# Nanobody mutations against a viral helix-turn-helix DNA binding domain protein

The target is a viral helix-turn-helix DNA binding domain protein.

Target sequence: MSDHQRTLRTVAEANGWTRRVESPWSWWSESYVRETGGQSERIHLRWRQGRLTDVAAYNHIGVIVVPKRAKVREVRELLESARE

Starting nanobody, numbered sequentially rather than by an antibody scheme: QLQLQESGPGLVKPSETLSLTCTVSGGSISDDDYYWGWIRQPPGKGLEWIGDIFRPDFFFYNPSLENRVTISVDTSKNQFSLKLSSVTAADTAVYYCARGRIIEGRRPEPDVRGQGTLVTVSS

Backbone model:
């Protein structure tokens, strides 16, 4: 597990996100889930060789963010965003 | 020029799996500038997002459907597919495959959409 991945897990936990285990076949992929007023917020991440390669943030309405270039700083900001 | 065409059975029995395929022509499903996905419109209701693919191995699904949805890709045929398991009458809808351009911020409406195919869930 990379230092960036460990940092994001710590930030997620501190901000009320639960890490979802998708499948033993998806160890390079993880999701964070946060429930707010009956809505499920999701951030889905893909890692390759310790690097963050893909990010999607979404809810039941649709996609909120899918950046062309995934950046750890931007994921940290999403995880730290207020529940409104 | 770019065209998306849905295909699959128009009638599905309750509890079975709805299966559709989208064939892409005039473009490549492997193009990193775009995401590809499925939306549906139940009779008399608005559009509902089902799920998307970005790149060959990054999929994400509407949380309300995720336990029943699988999207798969066949790059050699320039196709992607939808499977929706355990269907009920509530899954009766016009199903569309769609392409959208990846942009920063909120996702815009898809820029190209198929003509749609009605799938009826009935005994």
């Amino acid at each position: 597990m990379s230092d960036h991945q460990r940092t994001l897990r710590t930030v997620a936990e501190a901000n009320g996100w639960t890490r979802r285990v998708e499948s033993p076949w998806s160890w390079w992929s993880e999701s964070y889930v946060r429930e707010t007023g009956g809505q499920s917020e999701r951030i889905h991440l893909r890692w390759r060789q310790g690097r963050l390669t893909d990010v999607a943030a979404y809810n039941h309405i649709g996609v909120i963010v899918v950046p062309k270039r995934a950046k750890v700083r931007e994921v940290r900001e999403l995880l730290e965003s207020a529940r409104e | 020029q770019l065209q998306l065409q849905e295909s699959g059975p128009g009638l599905v029995k309750p509890s079975e799996t709805l299966s559709l395929t989208c064939t892409v022509s005039g473009g490549s499903i492997s193009d990193d500038d775009y995401y590809w996905g499925w939306i549906r419109q139940p009779p008399g209701k608005g559009l509902e997002w089902i799920g998307d693919i970005f790149r060959p191995d990054f999929f994400f699904y509407n949380p309300s459907l995720e336990n029943r949805v699988t999207i798969s890709v066949d790059t050699s045929k320039n196709q992607f597919s939808l499977k929706l398991s355990s269907v009920t009458a509530a899954d009766t809808a016009v199903y569309y495959c769609a392409r959208g351009r990846i942009i920063e911020g909120r996702r815009p409406e898809p820029d190209v959409r198929g003509q749609g195919t009605l799938v009826t869930v009935s005994s």

All structures and binding effects here are computed predictions, and none has been measured in a laboratory.

## Step 1: Phe58 to Gln, Gly105 to Asp, Arg106 to Leu

The binder's CDR2 residue Phe58 lies against target strand residues His44, Arg46, Asp54, Val55 and Ala56. In CDR3, Gly105 and Arg106 graze target Ile64. The variant is predicted to bind worse than the start, which remains the reference (the best design so far). It cannot be placed confidently, and the mutations' effects cannot be separated.

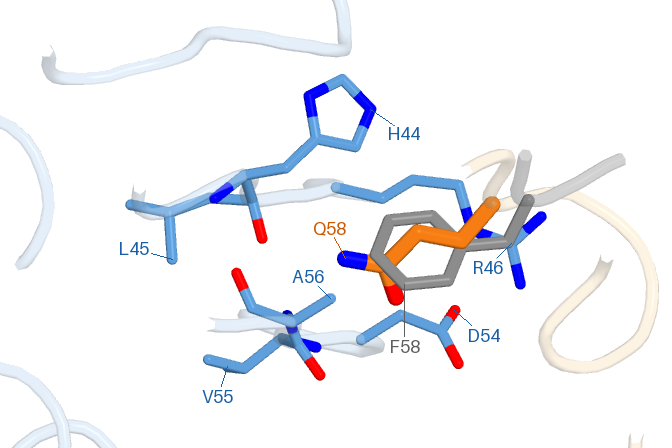
Phe58 (gray) to Gln (orange), overlaid on the reference pose beside target His44, Arg46 and Asp54 (blue). These views use one predicted model apiece and draw its polar contacts as dashes; the text follows the consensus of the predictions, so the two can differ.

## Step 2: Phe58 to Ile, Phe59 to Pro, Phe60 to Val

Following Phe58 in CDR2, Phe59 brushes target His44, while Phe60 covers target Ala56, Tyr58, Val63 and Val66. Predicted affinity is about unchanged, so the reference stays. Ile58 shifts to target Trp27 and Trp28, and Val60 retains target Tyr58 and Val63. New hydrophobic packing may offset what is lost.

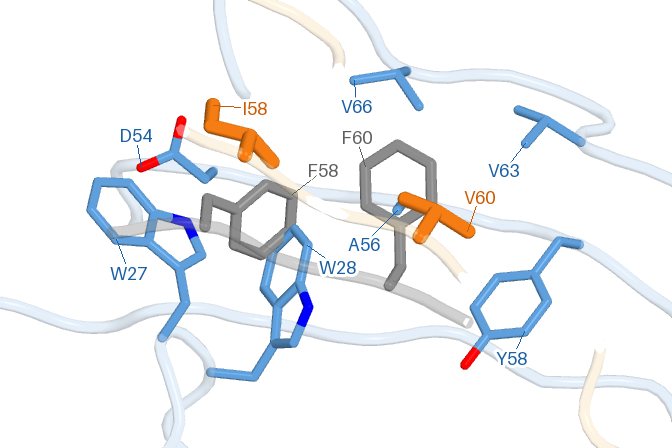
Phe58 to Ile and Phe60 to Val, with target Trp27, Trp28, Tyr58 and Val63.

## Step 3: Phe58 to Asn

Only the ring resting on the target strands changes. The calculation disfavors this and finds no reliable pose. A short, polar amide probably cannot replace the ring's packing, and is costly to pull out of water.

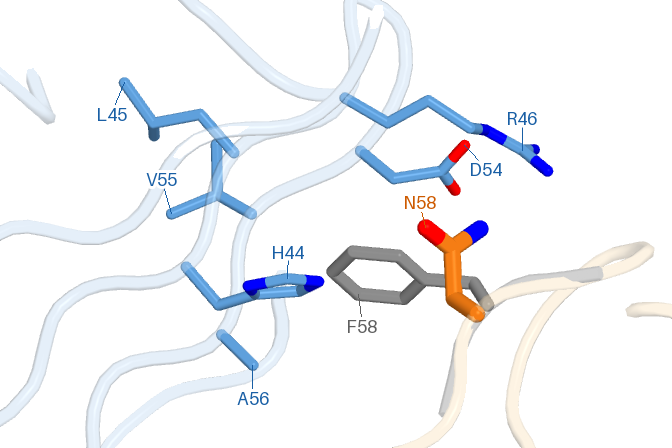
Phe58 to Asn, overlaid on the reference pose near target His44 and Ala56.

## Step 4: Phe58 to Arg, Phe60 to Leu

Both binder rings touch target Ala56 and its surroundings. Predicted affinity decreases. No convincing complex emerges, plausibly because the new arginine would bring positive charge near target Arg46, although Leu60 may contribute.

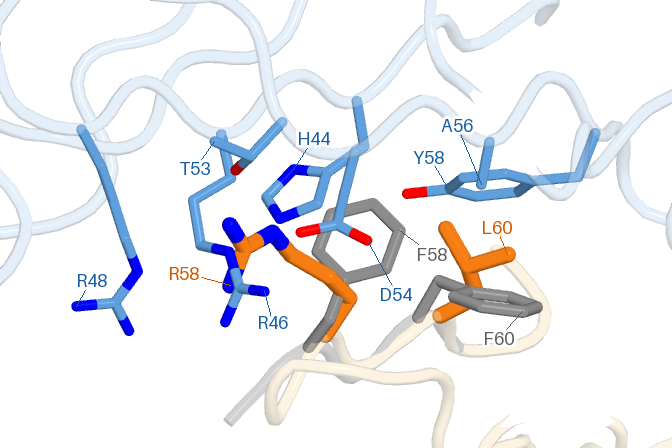
Phe58 to Arg and Phe60 to Leu, overlaid near target Arg46, Ala56 and Tyr58.

## Step 5: Arg55 to Gly, Phe59 to Leu, Gly105 to Ser

CDR2's Arg55 forms a salt bridge with target Asp54 and hydrogen bonds to the target Lys68 backbone; the other two residues make only glancing contact. This is a poorer predicted binder, with an uncertain pose. Losing the arginine's polar contacts is a reasonable suspect.

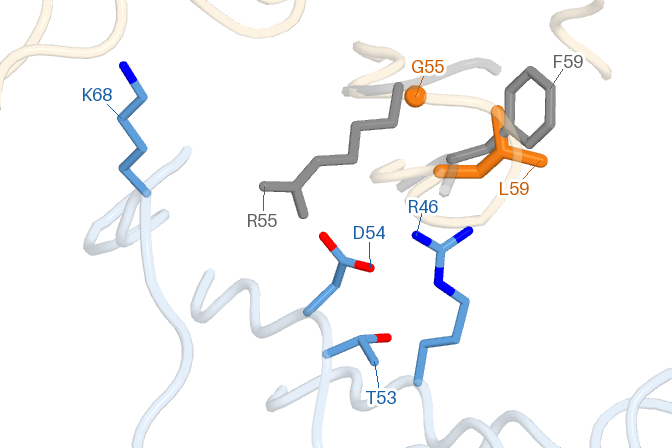
Arg55 to Gly and Phe59 to Leu, overlaid near target Asp54 and Lys68.

## Step 6: Asp57 to Trp, Phe58 to Tyr, Phe59 to Trp

CDR2's Asp57 pairs with target Arg46 and Arg48, next to the two rings at target His44. By the model, the variant is less likely to bind. It has no dependable placement, perhaps because charge pairing is lost while bulk is added.

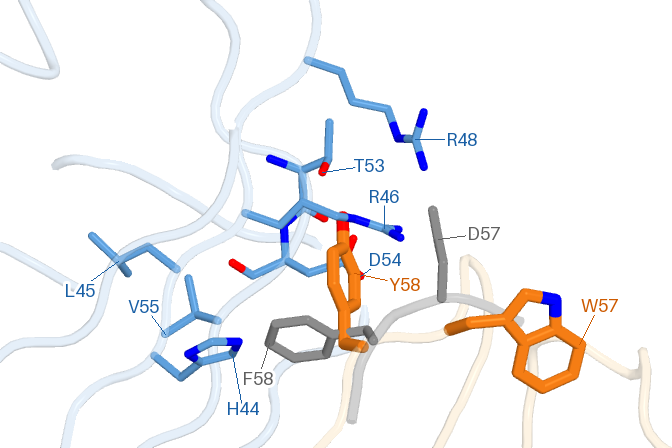
Asp57 to Trp and Phe58 to Tyr, overlaid near target His44, Arg46 and Arg48.

## Step 7: Phe58 to Lys

A flexible cation replaces the ring beside target His44 and Arg46. The variant is predicted to bind worse, without a settled pose. Although target Asp54 is nearby, charge seems a poor substitute for nonpolar surface.

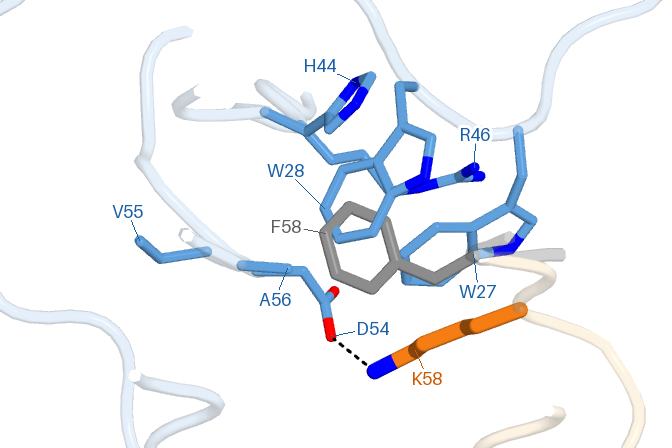
Phe58 to Lys, with target Trp27, Trp28, His44 and Arg46.

## Step 8: Phe58 to Leu, Phe60 to Val, Arg106 to Leu

The two rings on the target strands become aliphatic, as does the arginine skimming target Ile64. Predicted affinity increases, and this becomes the reference.

Leu58 contacts target His44 and Asp54, Val60 contacts target Tyr58 and Val63, and Leu106 stays peripheral. Binder Phe54 now reaches target Val63. It also did so with Val60 in step 2, so the smaller residue may let CDR2 settle differently, but no mutation is isolated here.

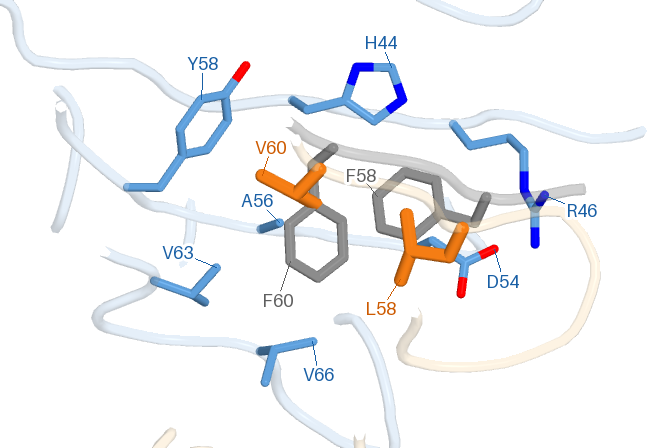
Phe58 to Leu and Phe60 to Val, with target His44, Asp54, Tyr58 and Val63.

## Step 9: Arg55 to Leu, Asp57 to Ile, Val60 to Leu

Arg55 pairs with target Asp54, Asp57's backbone bonds to target Arg46, and Val60 meets target Tyr58 and Val63. The combination is disfavored by the calculation. Leu55 loses steady contact, although Ile57 rests on target Arg46 and Asp54 and Leu60 adds target Ala56. Extra packing apparently cannot repay the lost polar interactions.

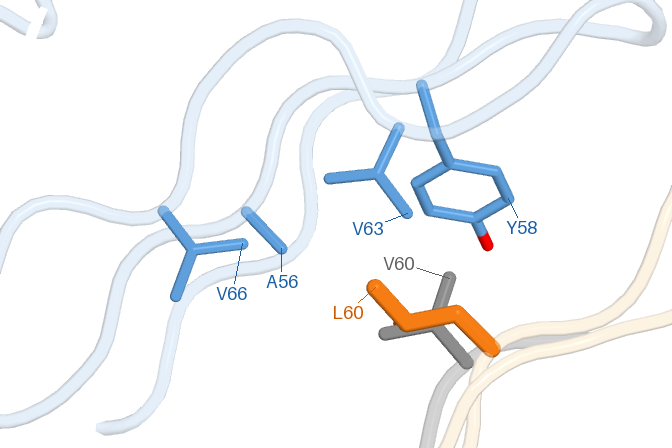
Val60 to Leu, with target Ala56, Tyr58 and Val63.

## Step 10: Leu58 to Phe

The binder's leucine, touching target His44 and Asp54, reverts to phenylalanine. The result is a better predicted binder and the new reference. The ring keeps those contacts and adds target Val55 and Ala56, suggesting that a broad, flat side chain covers these strands more fully.

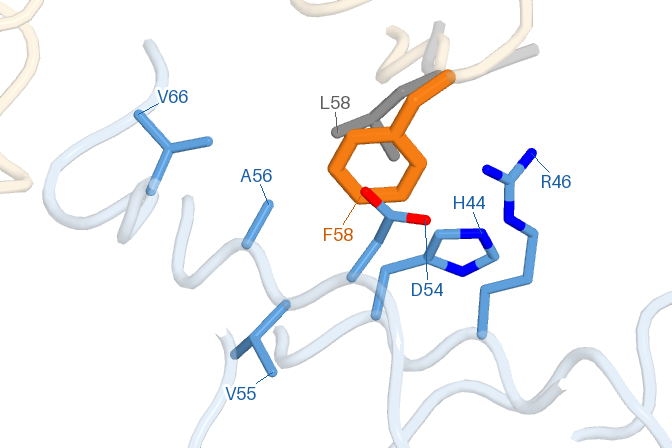
Leu58 to Phe, with target His44, Asp54, Val55 and Ala56.

## Step 11: Asp57 to Tyr, Phe58 to His, Gly105 to Ile

Asp57 now forms a salt bridge with target Arg46, Phe58 covers its strand patch, and Gly105 shares a backbone hydrogen bond with target Val66. Predicted affinity decreases sharply. No trustworthy pose remains to show why, but each mutation could disrupt a different interaction.

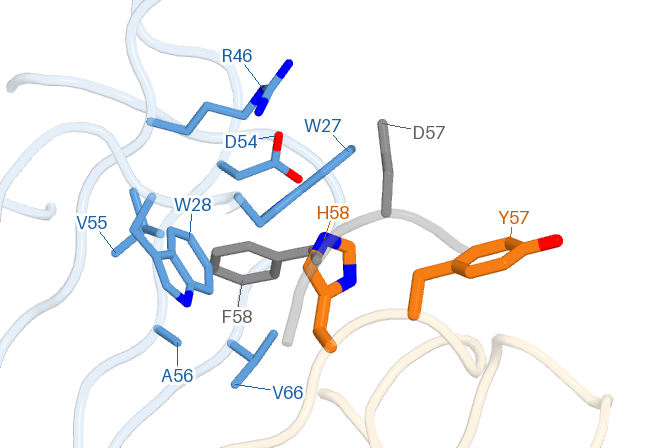
Asp57 to Tyr and Phe58 to His, with target Trp27, Trp28, Arg46 and Asp54.

## Step 12: Arg107 to Trp

CDR3's Arg107 leans on target Val63 and bonds backbone to backbone with target Ile64. The model rates the mutant less likely to bind. Trp107 packs against target Ile61 and Ile64, but binder Gly105 loses its backbone bond and binder Glu104 approaches the like-charged target Glu74. The bulky indole probably displaces the loop.

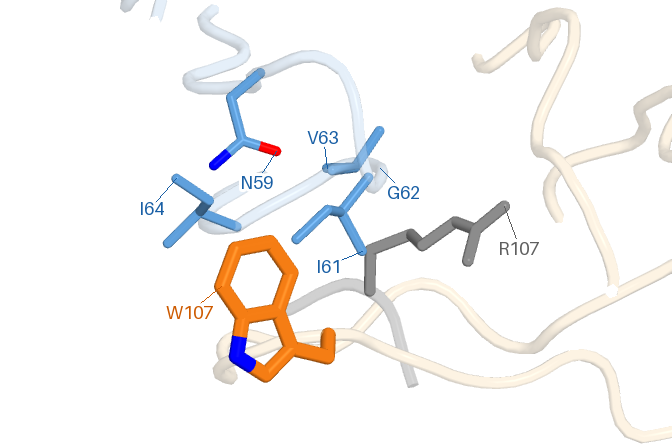
Arg107 to Trp, with the reference overlaid on the new pose near target Ile61, Val63 and Ile64.

## Step 13: Phe54 to Leu

This CDR2 ring sits on target Val63 and Val66. Predicted binding is about the same, and the reference is kept. Leucine reaches both valines, so hydrophobicity may matter more here than aromaticity.

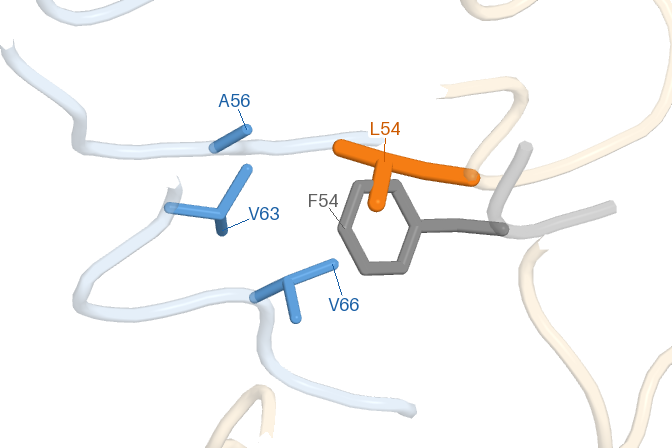
Phe54 to Leu, with target Val63 and Val66.

## Step 14: Phe58 to Glu

An acid replaces the ring over target His44, Asp54, Val55 and Ala56. The variant is predicted to bind far worse and lacks a credible pose. Glutamate likely sacrifices packing while also repelling target Asp54.

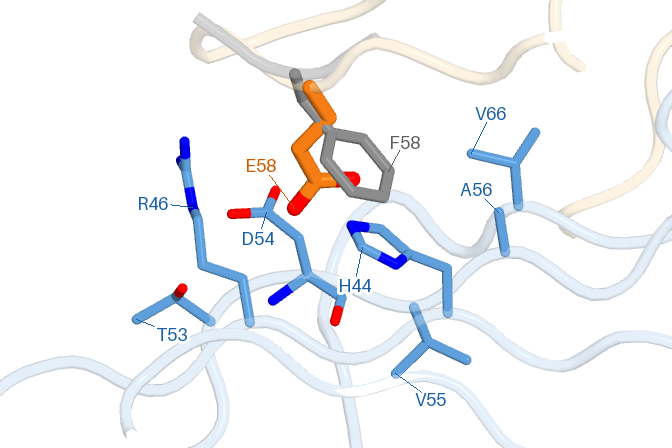
Phe58 to Glu, overlaid on the reference pose near target His44 and Asp54.

## Step 15: Asp52 to Arg, Asp57 to Glu

CDR2's Asp52 scarcely reaches target Val63, while Asp57 engages target Arg46 through both backbone and side chain. The calculation strongly disfavors the pair. With the pose unresolved, either a bulky charge reversal at 52 or a longer acid at 57 could be responsible.

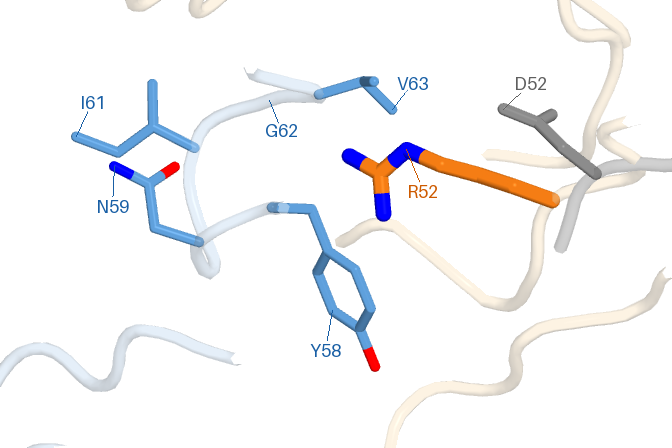
Asp52 to Arg, with target Tyr58, Gly62 and Val63.

## Step 16: Phe59 to Gly

The binder loses a ring that only brushes target His44. This variant is predicted to bind better and becomes the reference.

Gly59's backbone hydrogen bonds to target Trp25 and His44. Binder Ile53 and Tyr61 also settle against that tryptophan, with Tyr61 reaching target Pro24. Removing the side chain seems to let this target loop approach, outweighing some lost contact with target Val63 and Arg46.

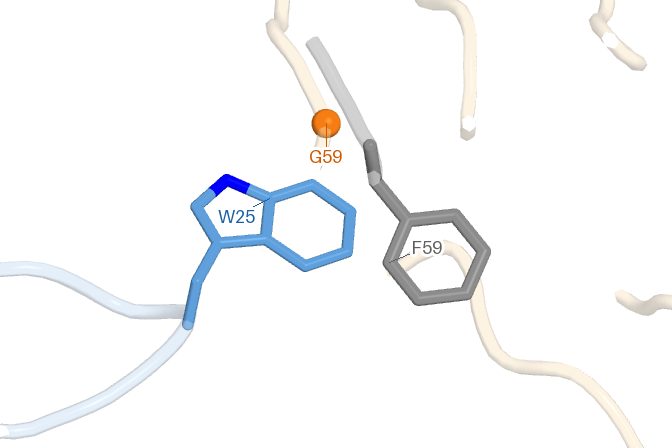
Phe59 to Gly, with target Trp25.

## Step 17: Gly59 to Phe, Leu106 to Lys

Gly59 holds those backbone bonds, and Leu106 lightly touches target Ile64. Predicted affinity decreases. Phe59 forfeits the bonds and binder Ile53 leaves target Trp25, while Lys106 remains marginal. This mirrors step 16, pointing to the restored ring as the likely cause.

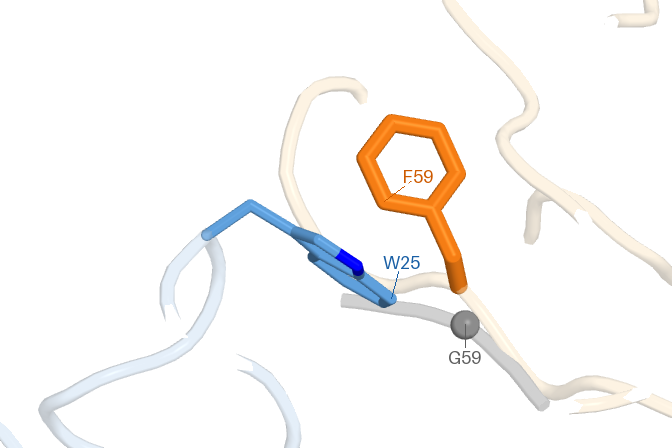
Gly59 to Phe, with target Trp25.

## Step 18: Arg55 to Ile, Phe58 to Leu

Arg55 pairs with target Asp54, and Phe58 now spans target His44 through Arg46 and Asp54 through Ala56. The double mutant is a far poorer predicted binder. Ile55 makes no lasting contact, and Leu58 keeps only target His44 and Asp54. Leucine already trailed phenylalanine in step 10, and losing the salt bridge probably compounds that deficit.

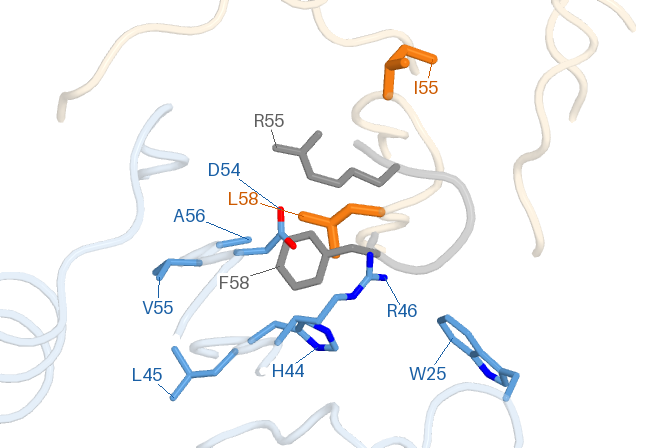
Arg55 to Ile and Phe58 to Leu, with target His44, Arg46 and Asp54.

## Step 19: Leu106 to Arg, Pro110 to Thr

In CDR3, Leu106 grazes target Ile64 and Pro110 has no consistent target contact. The calculation favors this variant, making it the reference. Neither new residue steadily touches the target, so their own contacts do not explain the gain. Elsewhere, binder Tyr35 meets target Val63, and binder Ile102 and Glu104 engage target Lys68, possibly through a change in loop shape.

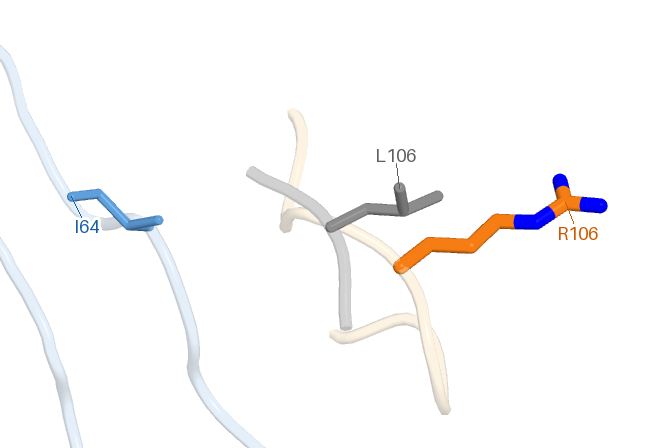
Leu106 to Arg, with target Ile64.

## What the target wants from a binder

The best design comes from step 19 and is predicted to bind far better than the start, with a confidently modelled interface. Its net mutations are Phe59 to Gly, Phe60 to Val and Pro110 to Thr.

Final sequence: QLQLQESGPGLVKPSETLSLTCTVSGGSISDDDYYWGWIRQPPGKGLEWIGDIFRPDFGVYNPSLENRVTISVDTSKNQFSLKLSSVTAADTAVYYCARGRIIEGRRPETDVRGQGTLVTVSS

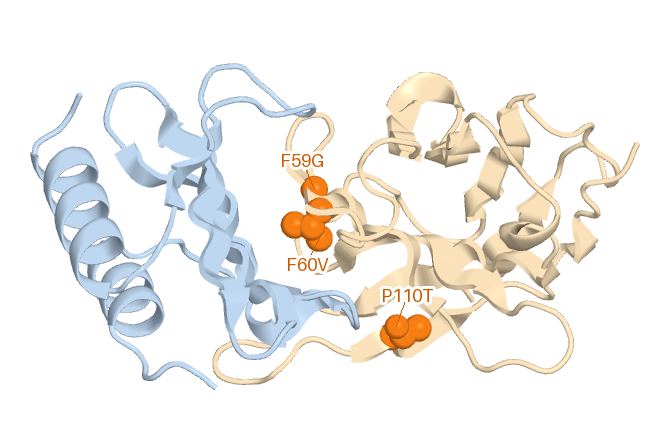
The final complex, with the target pale blue, the binder pale orange and side chains that differ from the start as orange spheres.

The predictions favor an interface centered on CDR2. Binder position 58 does best with phenylalanine lying across the target strands, and 59 with glycine, whose backbone bonds to target Trp25 and His44. Position 54 accepts phenylalanine or leucine against target Val63 and Val66. Binder Arg55 and Asp57, paired with target Asp54 and Arg46, appear worth keeping, as do binder Val60 and Thr110, though these positions changed only in combinations.

The framework supplies further contacts that were never varied: binder Trp49, Asn62 and Pro63 gather around target His60, and binder Glu66 pairs with target Arg20 and Arg42.

The predictions argue against polar or charged residues at binder position 58, a bulky ring at 59 and tryptophan at 107. They also disfavor combinations that trade the charges at 55 and 57 for hydrophobic side chains, or that join Arg52 with Glu57.